Side-chain replacements in an antibody Fv against a bAvd-like protein

The target was a bAvd-like domain-containing protein from the Patescibacteria group, possibly a single domain of it.

Target sequence: MIDQLIIFQKIYDLYLYTHRMVARFPKAQRFLLSNALLKTNMEMIRLTVIANSKPDRRAEQKKISVNLDLFRVYVRVAKDVGFLSIKKYGVVAEKINEIGRLLNAWMRVSRL

Starting Fv, with its heavy chain (HC) and light chain (LC) each numbered sequentially: VH: EVQLQESGPSLVKPSQTLSLTCSVTGDSVSSKIWSWIRKFPGNKLEYMGYIGSSGFTGYHPSLKSRISITRDTSKNQHYLQLSSVTTEDTATYYCANLQDPYWGEGTLVTVSA VL: DIVLTQSPATLSVTPGDSVSLSCRASQSVARYLHWYQQKSHESPRLLIKYATELESGIPSRFSGSGSGTDFTLSINSVETEDFGMYFCQQSNGFLLTFGGGTKLEIK

A model of the two together, with the target as the first chain:
């Protein structure tokens, strides 16, 4: 079983997808929203690496959950302001939902 | 149904590079994490490393200077290379997906002069 | 590196005996400890996941207990098909490790 590696890989893949996604945003407005999306995703990568080095990782898992919720909001902002089509929003929303399910399972196994 | 099959030479000389192929059917090599594990003659198992869906790799620290795991998505295969082998590398080599899990049948590689 | 120490190395029993196999981790792995069986000329078979969860298709005579650093695989009334090697494996991180194994053999 390799659940921690699975969630890390999914978050890493989300970062690669996000990097391509924000490259298509309008140049004049992309700085703040693009940075928010990439920074939030990089923070989840960082927290997953830290969590995998520790026996008690519940604080890190909670922070990953918060960052995933923030990322979801920022993706919705990108859709609502017209930077992201409804179809592409659906694709990234499913990636977020998959990570959410993996995170919930990971947190459940970590309970003492 | 997912199937894993190891292939490669069964005999390798000391100081050469051991090269094995894992052929994957029933799944995409780019969709999962694929691992290499070996079993030594004393029935000891060693996790050697993995390759992830985006090509990210991780290796056992004792093998880090000698191991490479790569893939070819067009052939749906992943590969193990282990350089500078000695007789202590004689083992049965398995490829696996440890999520489900699925294991290959294993292939015995003997390192002998 | 998380080292898993299995004991005993060999356990000789008669069918019908009940046995316990030990796995101790060098640092906590929480409940990320799994048990595999490997018979001669076969690939490893998952028995127990997350310390206590019986894998689908595995007989109920197998059970797991423990968390943190000390783990036990129990076989209630060993059957002839149970003889072989038993390995613990931890997944508390990116790199997995296996224990040294316990050989369960007929007395």
């Amino acid at each position: 079983m390799i659940d921690q590696l699975i969630i890390f890989q999914k978050i890493y893949d989300l970062y690669l997808y996000t990097h391509r996604m924000v490259a298509r945003f309008p140049k004049a407005q992309r700085f703040l929203l693009s940075n928010a999306l990439l920074k939030t995703n990089m923070e989840m990568i960082r927290l997953t690496v830290i969590a995998n080095s520790k026996p008690d990782r519940r604080a890190e898992q909670k922070k990953i959950s918060v960052n995933l919720d923030l990322f979801r909001v920022y993706v919705r902002v990108a859709k609502d302001v017209g930077f992201l089509s409804i179809k592409k929003y659906g694709v990234v929303a499913e990636k977020i939902n998959e990570i959410g399910r993996l995170l919930n399972a990971w947190m459940r196994v970590s309970r003492l | 149904e997912v199937q894993l099959q190891e292939s490669g030479p069964s005999l390798v000389k000391p100081s050469q590079t051991l090269s094995l192929t894992c052929s994957v059917t029933g799944d995409s090599v780019s969709s999962k994490i694929w691992s290499w594990i070996r079993k030594f003659p004393g029935n000891k198992l060693e996790y050697m490393g993995y390759i992830g869906s985006s090509g990210f790799t991780g290796y056992h620290p004792s093998l880090k200077s000698r191991i490479s795991i790569t893939r070819d998505t067009s052939k749906n295969q992943h590969y193990l290379q282990l350089s500078s082998v000695t007789t202590e590398d004689t083992a049965t080599y398995y490829c696996a997906n440890l999520q489900d899990p699925y294991w290959g049948e294993g292939t015995l590689v003997t390192v002998s002069a | 590196d998380i080292v898993l120490t299995q004991s005993p190395a060999t356990l000789s029993v008669t069918p019908g005996d009940s046995v316990s196999l030990s796995c101790r981790a060098s640092q906590s792995v929480a409940r990320y400890l799994h048990w595999y069986q490997q018979k001669s000329h076969e690939s490893p078979r998952l028995l127990i996941k997350y310390a206590t969860e019986l894998e689908s298709g595995i007989p109920s005579r197998f059970s797991g207990s423990g968390s943190g650093t000390d783990f036990t695989l129990s076989i209630n009334s060993v059957e002839t098909e149970d003889f072989g090697m038993y390995f613990c494996q931890q997944s508390n991180g990116f790199l997995l490790t296996f224990g040294g194994g316990t050989k369960l053999e007929i007395k």

All structures and effects on binding were computed with a model, and none was measured.

1. Replacing N with Y at LC position 92 and F with L at LC position 94 made the Fv more likely to bind, by the model. In CDR-L3, N92 had hydrogen-bonded to target R57. Y92 lay against target P55 and R57 and hydrogen-bonded to the backbone of K54 and P55, while its own backbone bonded to R57. L94 kept the phenylalanine's contacts with target L5, F8 and N52, adding Q4 and a backbone hydrogen bond to N52. The broader contact plausibly helped, though neither replacement could be credited alone. This variant became the parent sequence.

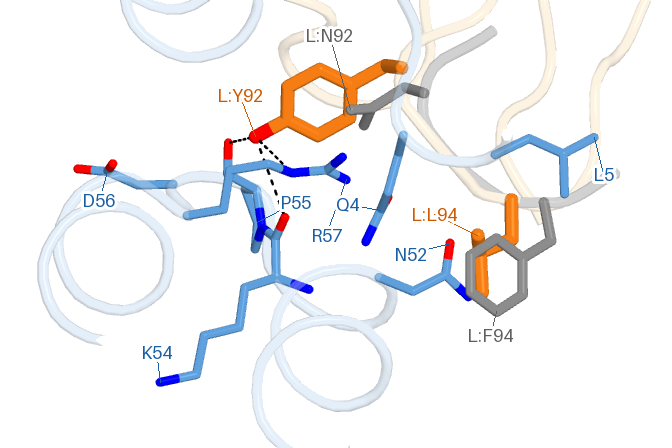
LC N92Y and F94L near target N52, P55 and R57, with old side chains gray, new ones orange and target residues blue. These views use one predicted model apiece and draw its polar contacts as dashes; the text counts only contacts that most of the models share.

2. With R to I at LC position 31 and Y to T at LC position 92, predicted binding became far less likely. R31, in CDR-L1, had hydrogen-bonded to the backbone of target R108 and R111, which an isoleucine side chain cannot do. Threonine also lacked the ring that had rested on target P55. Either loss may have mattered, but no reliable pose emerged.

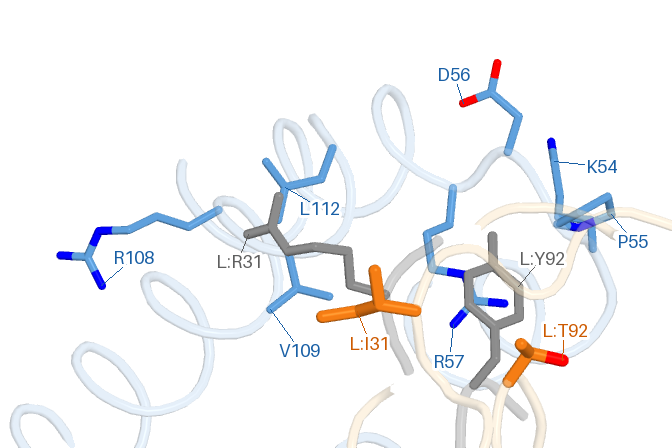
LC R31I and Y92T with target P55, R57, R108 and V109.

3. S to K at HC position 53 gave a variant that the model judged less likely to bind. This CDR-H2 serine had hydrogen-bonded to target D13 and, through its backbone, to Q9. Lysine might be expected to suit a nearby aspartate, but the variant could not be placed with confidence, and the contacts did not explain the decline.

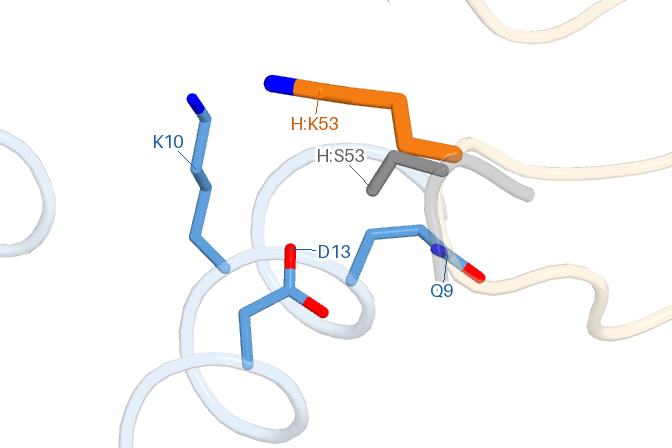
HC S53K beside target Q9, K10 and D13.

4. After Y to I at HC position 50, the modelled chance of binding fell sharply. The CDR-H2 tyrosine had rested against target L5, and no dependable pose remained without it. Since isoleucine is also hydrophobic, the ring's reach or flat shape was probably what counted.

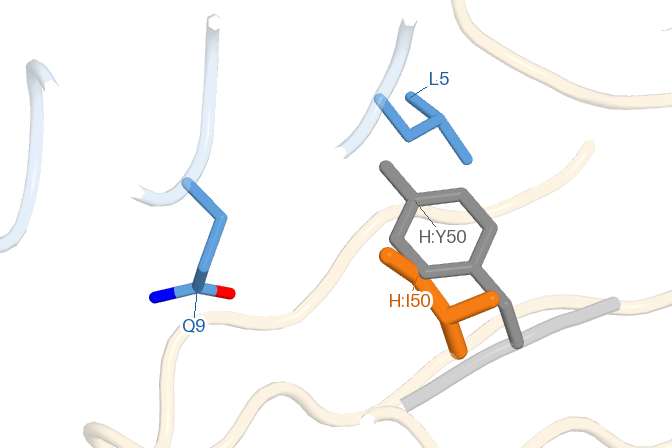
HC Y50I with target L5 and Q9.

5. The next variant combined G to S at HC position 52, L to Y at HC position 98, Y to Q at LC position 92 and L to R at LC position 96. By the model, it was much less likely to bind. HC G52, HC L98 and LC L96 had only grazed target Q9, M1 and D3, respectively, whereas LC Y92 had been well engaged. Crowding, a buried charge or the lost ring could each have contributed, and the uncertain pose left them unresolved.

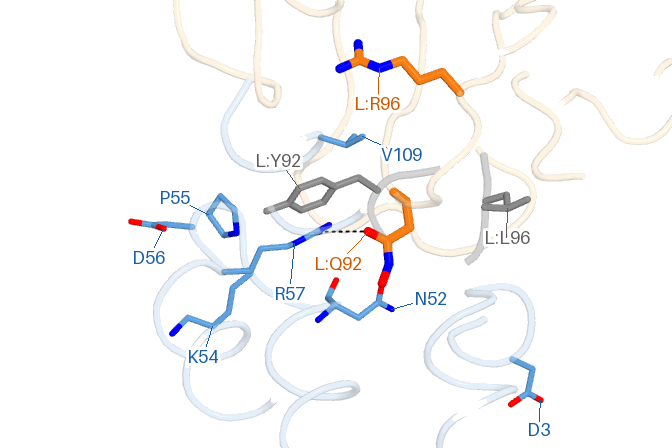
LC Y92Q and L96R near target D3, P55 and R57.

6. I to T at HC position 33 left the Fv far less likely to bind in the prediction. This CDR-H1 isoleucine had nestled against L5, I6 and Q9 on a target helix. Threonine is similarly branched but smaller and polar, so it probably covered that largely hydrophobic patch poorly. No convincing complex was found.

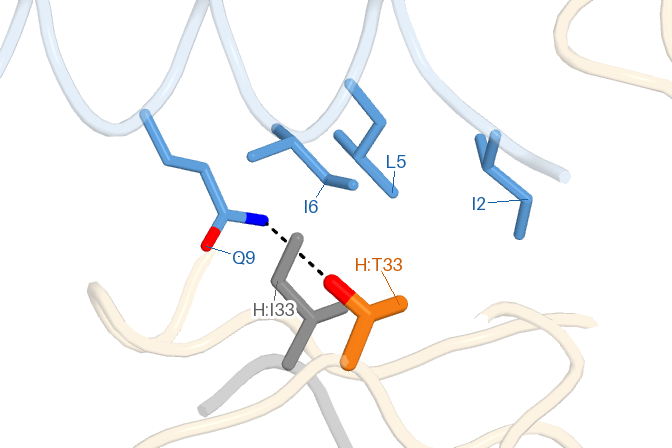
HC I33T with target I2, L5, I6 and Q9.

7. Pairing S to Q at HC position 54 with Y to N at LC position 92 left the predicted likelihood of binding about the same. Q54 retained the serine's contact with target Y12 and hydrogen-bonded to D13, while HC S53 lost its bond to that aspartate. N92 still bonded to target R57 but gave up K54 and P55, and LC K49 and Y50 lost touch with target M1. Gains and losses may have cancelled, and the parent sequence was kept.

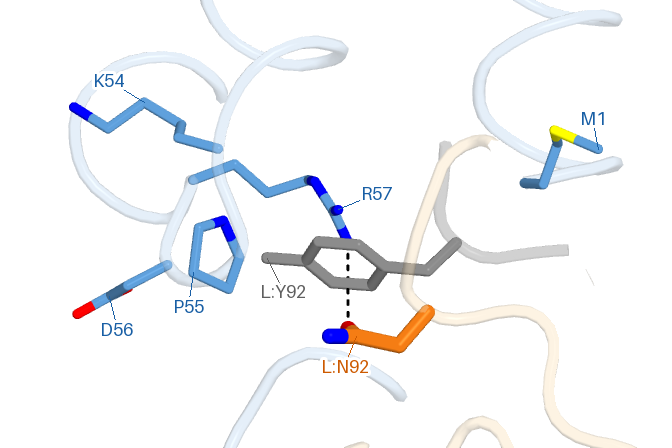
LC Y92N beside target K54, P55 and R57.

8. I to L at HC position 33, S to D at HC position 53, S to R at HC position 54 and L to A at LC position 96 together made binding far less likely, by the model. No trustworthy pose was obtained. D53 would have brought a negative charge to target D13, where serine had hydrogen-bonded, and L33 would have reshaped the contact with target L5 and I6. Both were plausible causes, but neither was isolated.

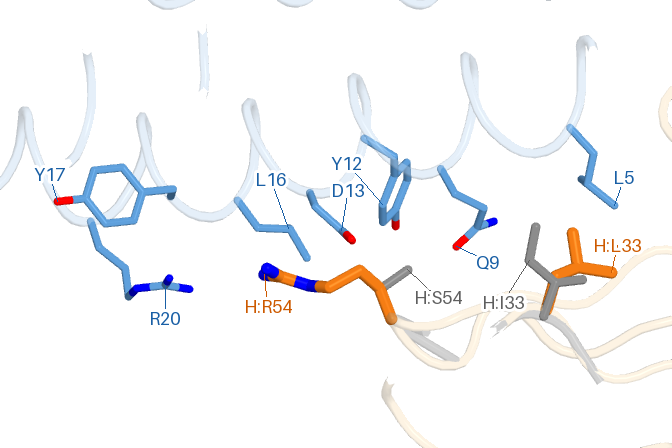
HC S54R and I33L near target L5, Q9, Y12 and D13, with the variant laid onto the parent's pose.

9. The model rated a variant with S to T at HC position 54 and Y to R at LC position 50 as much less likely to bind. HC S54 had touched target Y12. LC Y50, in CDR-L2, had lain against target M1, I2 and V109 and hydrogen-bonded to the I2 backbone. Arginine may have suited that nonpolar surface poorly, or threonine's branch may have crowded Y12. The pose was too uncertain to tell.

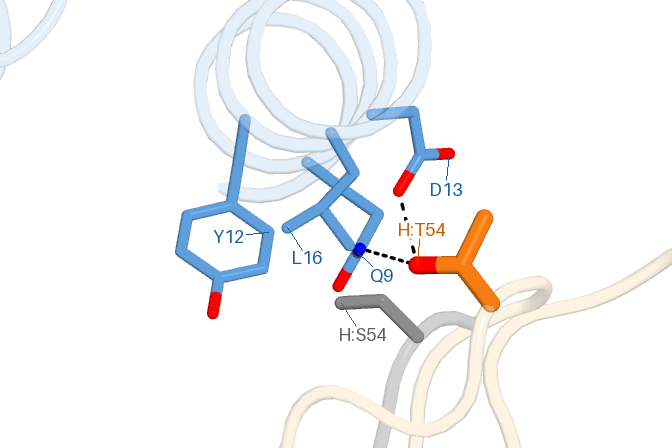
HC S54T with target Q9, Y12, D13 and L16.

10. With L to Y at LC position 96, the Fv was far more likely to bind, by the model. The CDR-L3 leucine had scarcely reached target D3. Tyrosine hydrogen-bonded to D3 and made close contact with both D3 and L5. Its ring apparently filled unused space while its hydroxyl gave the aspartate a partner. This variant became the parent sequence.

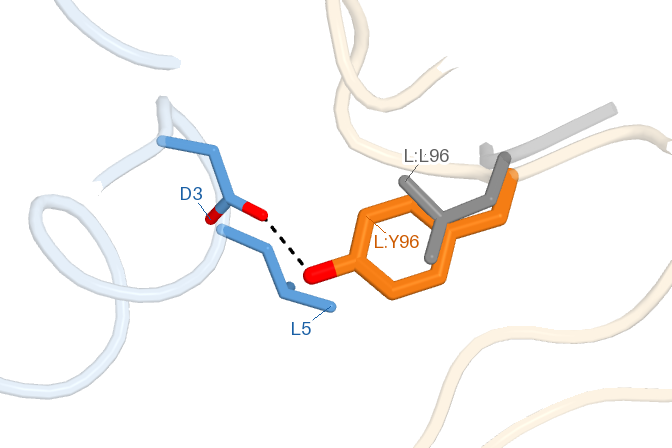
LC L96Y beside target D3 and L5.

11. Changing L to G at HC position 98, Y to G at LC position 32, Y to I at LC position 92 and L to D at LC position 94 greatly lowered the predicted chance of binding. G32 removed a ring that had contacted target D3, W106, V109 and S110, and I92 removed the one at P55. D94 put a charge where leucine had met target L5 and F8. The lost packing probably contributed, though the model could not settle on a pose.

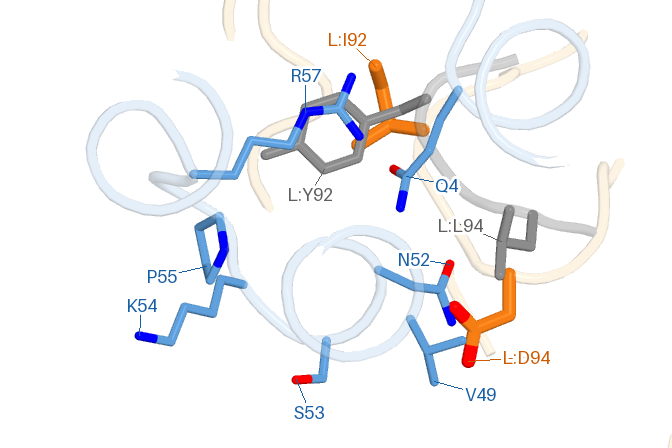
LC Y92I and L94D near target Q4, N52, P55 and R57, with the variant laid onto the parent's pose.

12. Y to F at LC position 32, together with T to S at LC position 52, made modelled binding more likely. F32, in CDR-L1, kept the ring contacts with target D3, W106, V109 and S110 but gave up the hydrogen bonds to W106 and S110. LC position 52 had no steady target contact with either residue, and LC H34 lost touch with target M1. The hydroxyl thus seemed dispensable, although the contacts did not explain the gain. Both replacements entered the parent sequence.

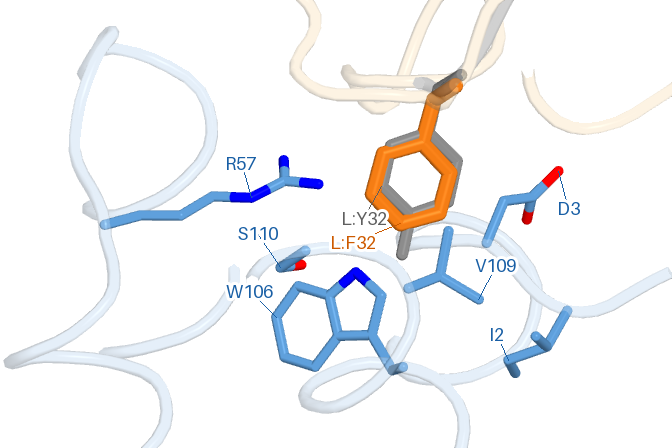
LC Y32F with target D3, W106, V109 and S110.

13. A variant carrying F to R at LC position 32 and Y to W at LC position 92 was, by the model, far less likely to bind. R32 would have set a charge against target W106 and V109, while W92 would have needed more room beside target K54 and R57. With no credible pose, both explanations remained tentative.

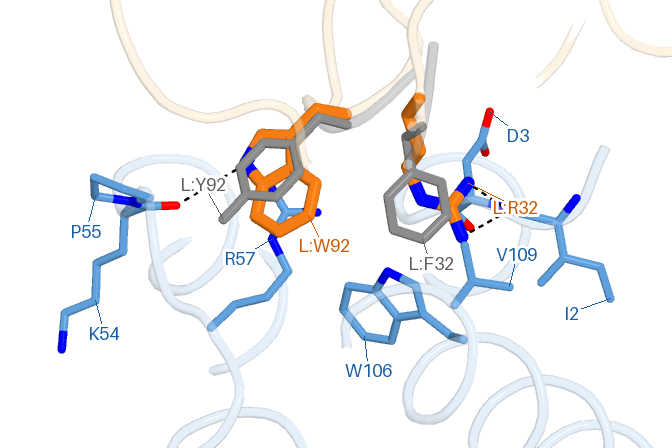
LC F32R and Y92W near target P55, R57, W106 and V109.

14. For G to Y at HC position 52 with Y to F at LC position 92, the prediction was that binding was less likely. HC Y52 pressed against target Q9 and D13, and HC Y50 gained a hydrogen bond to Q9. However, HC S53 lost its bond to D13, and HC Q99 lost contact with target I6. LC F92 still lay on target P55 and R57 but, lacking a hydroxyl, no longer bonded to the K54 and P55 backbone. These losses appeared to outweigh the gains.

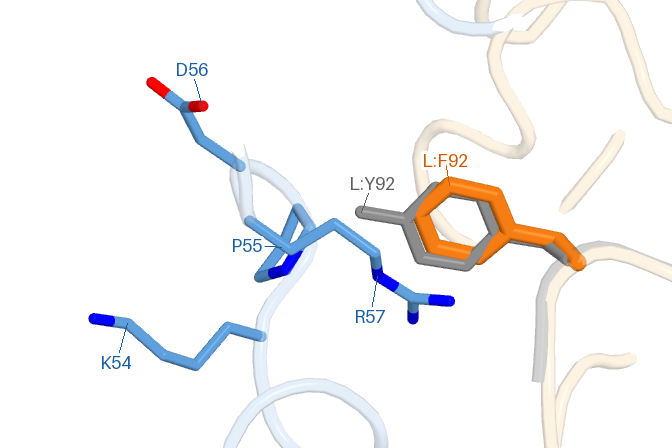
LC Y92F with target K54, P55, D56 and R57.

15. S to K at HC position 53, S to H at HC position 54, Y to E at LC position 50 and G to R at LC position 93 produced an Fv more likely to bind, by the model. K53 formed a salt bridge with target D13 in place of a hydrogen bond and engaged Q9. H54, like serine, touched target Y12 and bonded to D13. E50 kept target V109 but lost M1 and I2, while R93 only brushed the target. Elsewhere, HC Q99 gained a hydrogen bond to target D3 and LC R31 a backbone bond to V109, as LC F32 and S91 left D3 and R31 left L112. The salt bridge may have helped, but K53 alone had fared worse in an earlier parent, so its value seemed to depend on context. All four replacements were kept.

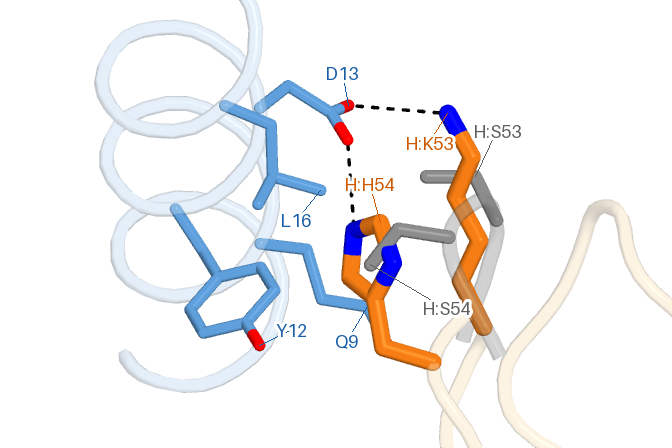
HC S53K and S54H beside target Q9, Y12, D13 and L16.

That variant was the best overall, with a confidently modelled interface and a far higher predicted likelihood of binding than the starting Fv.

Final sequence: VH: EVQLQESGPSLVKPSQTLSLTCSVTGDSVSSKIWSWIRKFPGNKLEYMGYIGKHGFTGYHPSLKSRISITRDTSKNQHYLQLSSVTTEDTATYYCANLQDPYWGEGTLVTVSA VL: DIVLTQSPATLSVTPGDSVSLSCRASQSVARFLHWYQQKSHESPRLLIKEASELESGIPSRFSGSGSGTDFTLSINSVETEDFGMYFCQQSYRLLYTFGGGTKLEIK

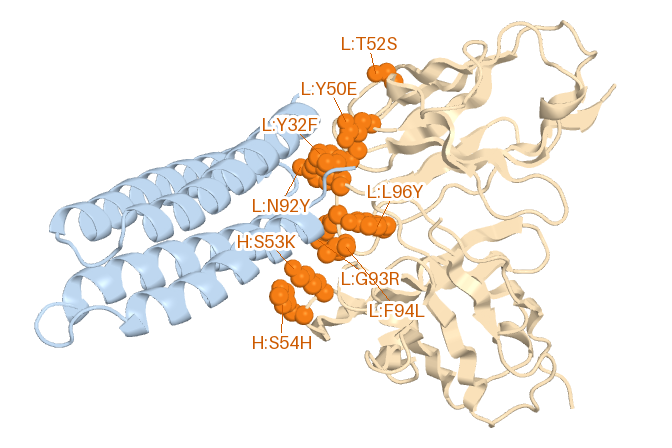
The final complex, with the target pale blue, the Fv pale orange and side chains that differ from the start as orange spheres.

Against this target, the predictions favored hydrophobic cover for the helix bearing L5, F8 and Y12, supplied by HC I33, Y50 and F56 and LC L94. The clearest single gain came from tyrosine at LC position 96, which offered target D3 a hydrogen bond. An aromatic ring at LC position 32 suited target W106 and V109 without needing a hydroxyl, with LC R31 bonding to the backbone nearby. Tyrosine at LC position 92 fitted the target loop around P55, although asparagine was tolerated in one combination. Target D13 was matched by hydrogen-bond donors at HC positions 53 and 54, with lysine favored only alongside other replacements.

The predictions argued most directly against trading HC I33 for a smaller polar residue or HC Y50 for an aliphatic one. More tentatively, since the evidence came from combined replacements, they disfavored an acid facing target D13, bulk at HC position 52, and charges at LC positions 32 and 94.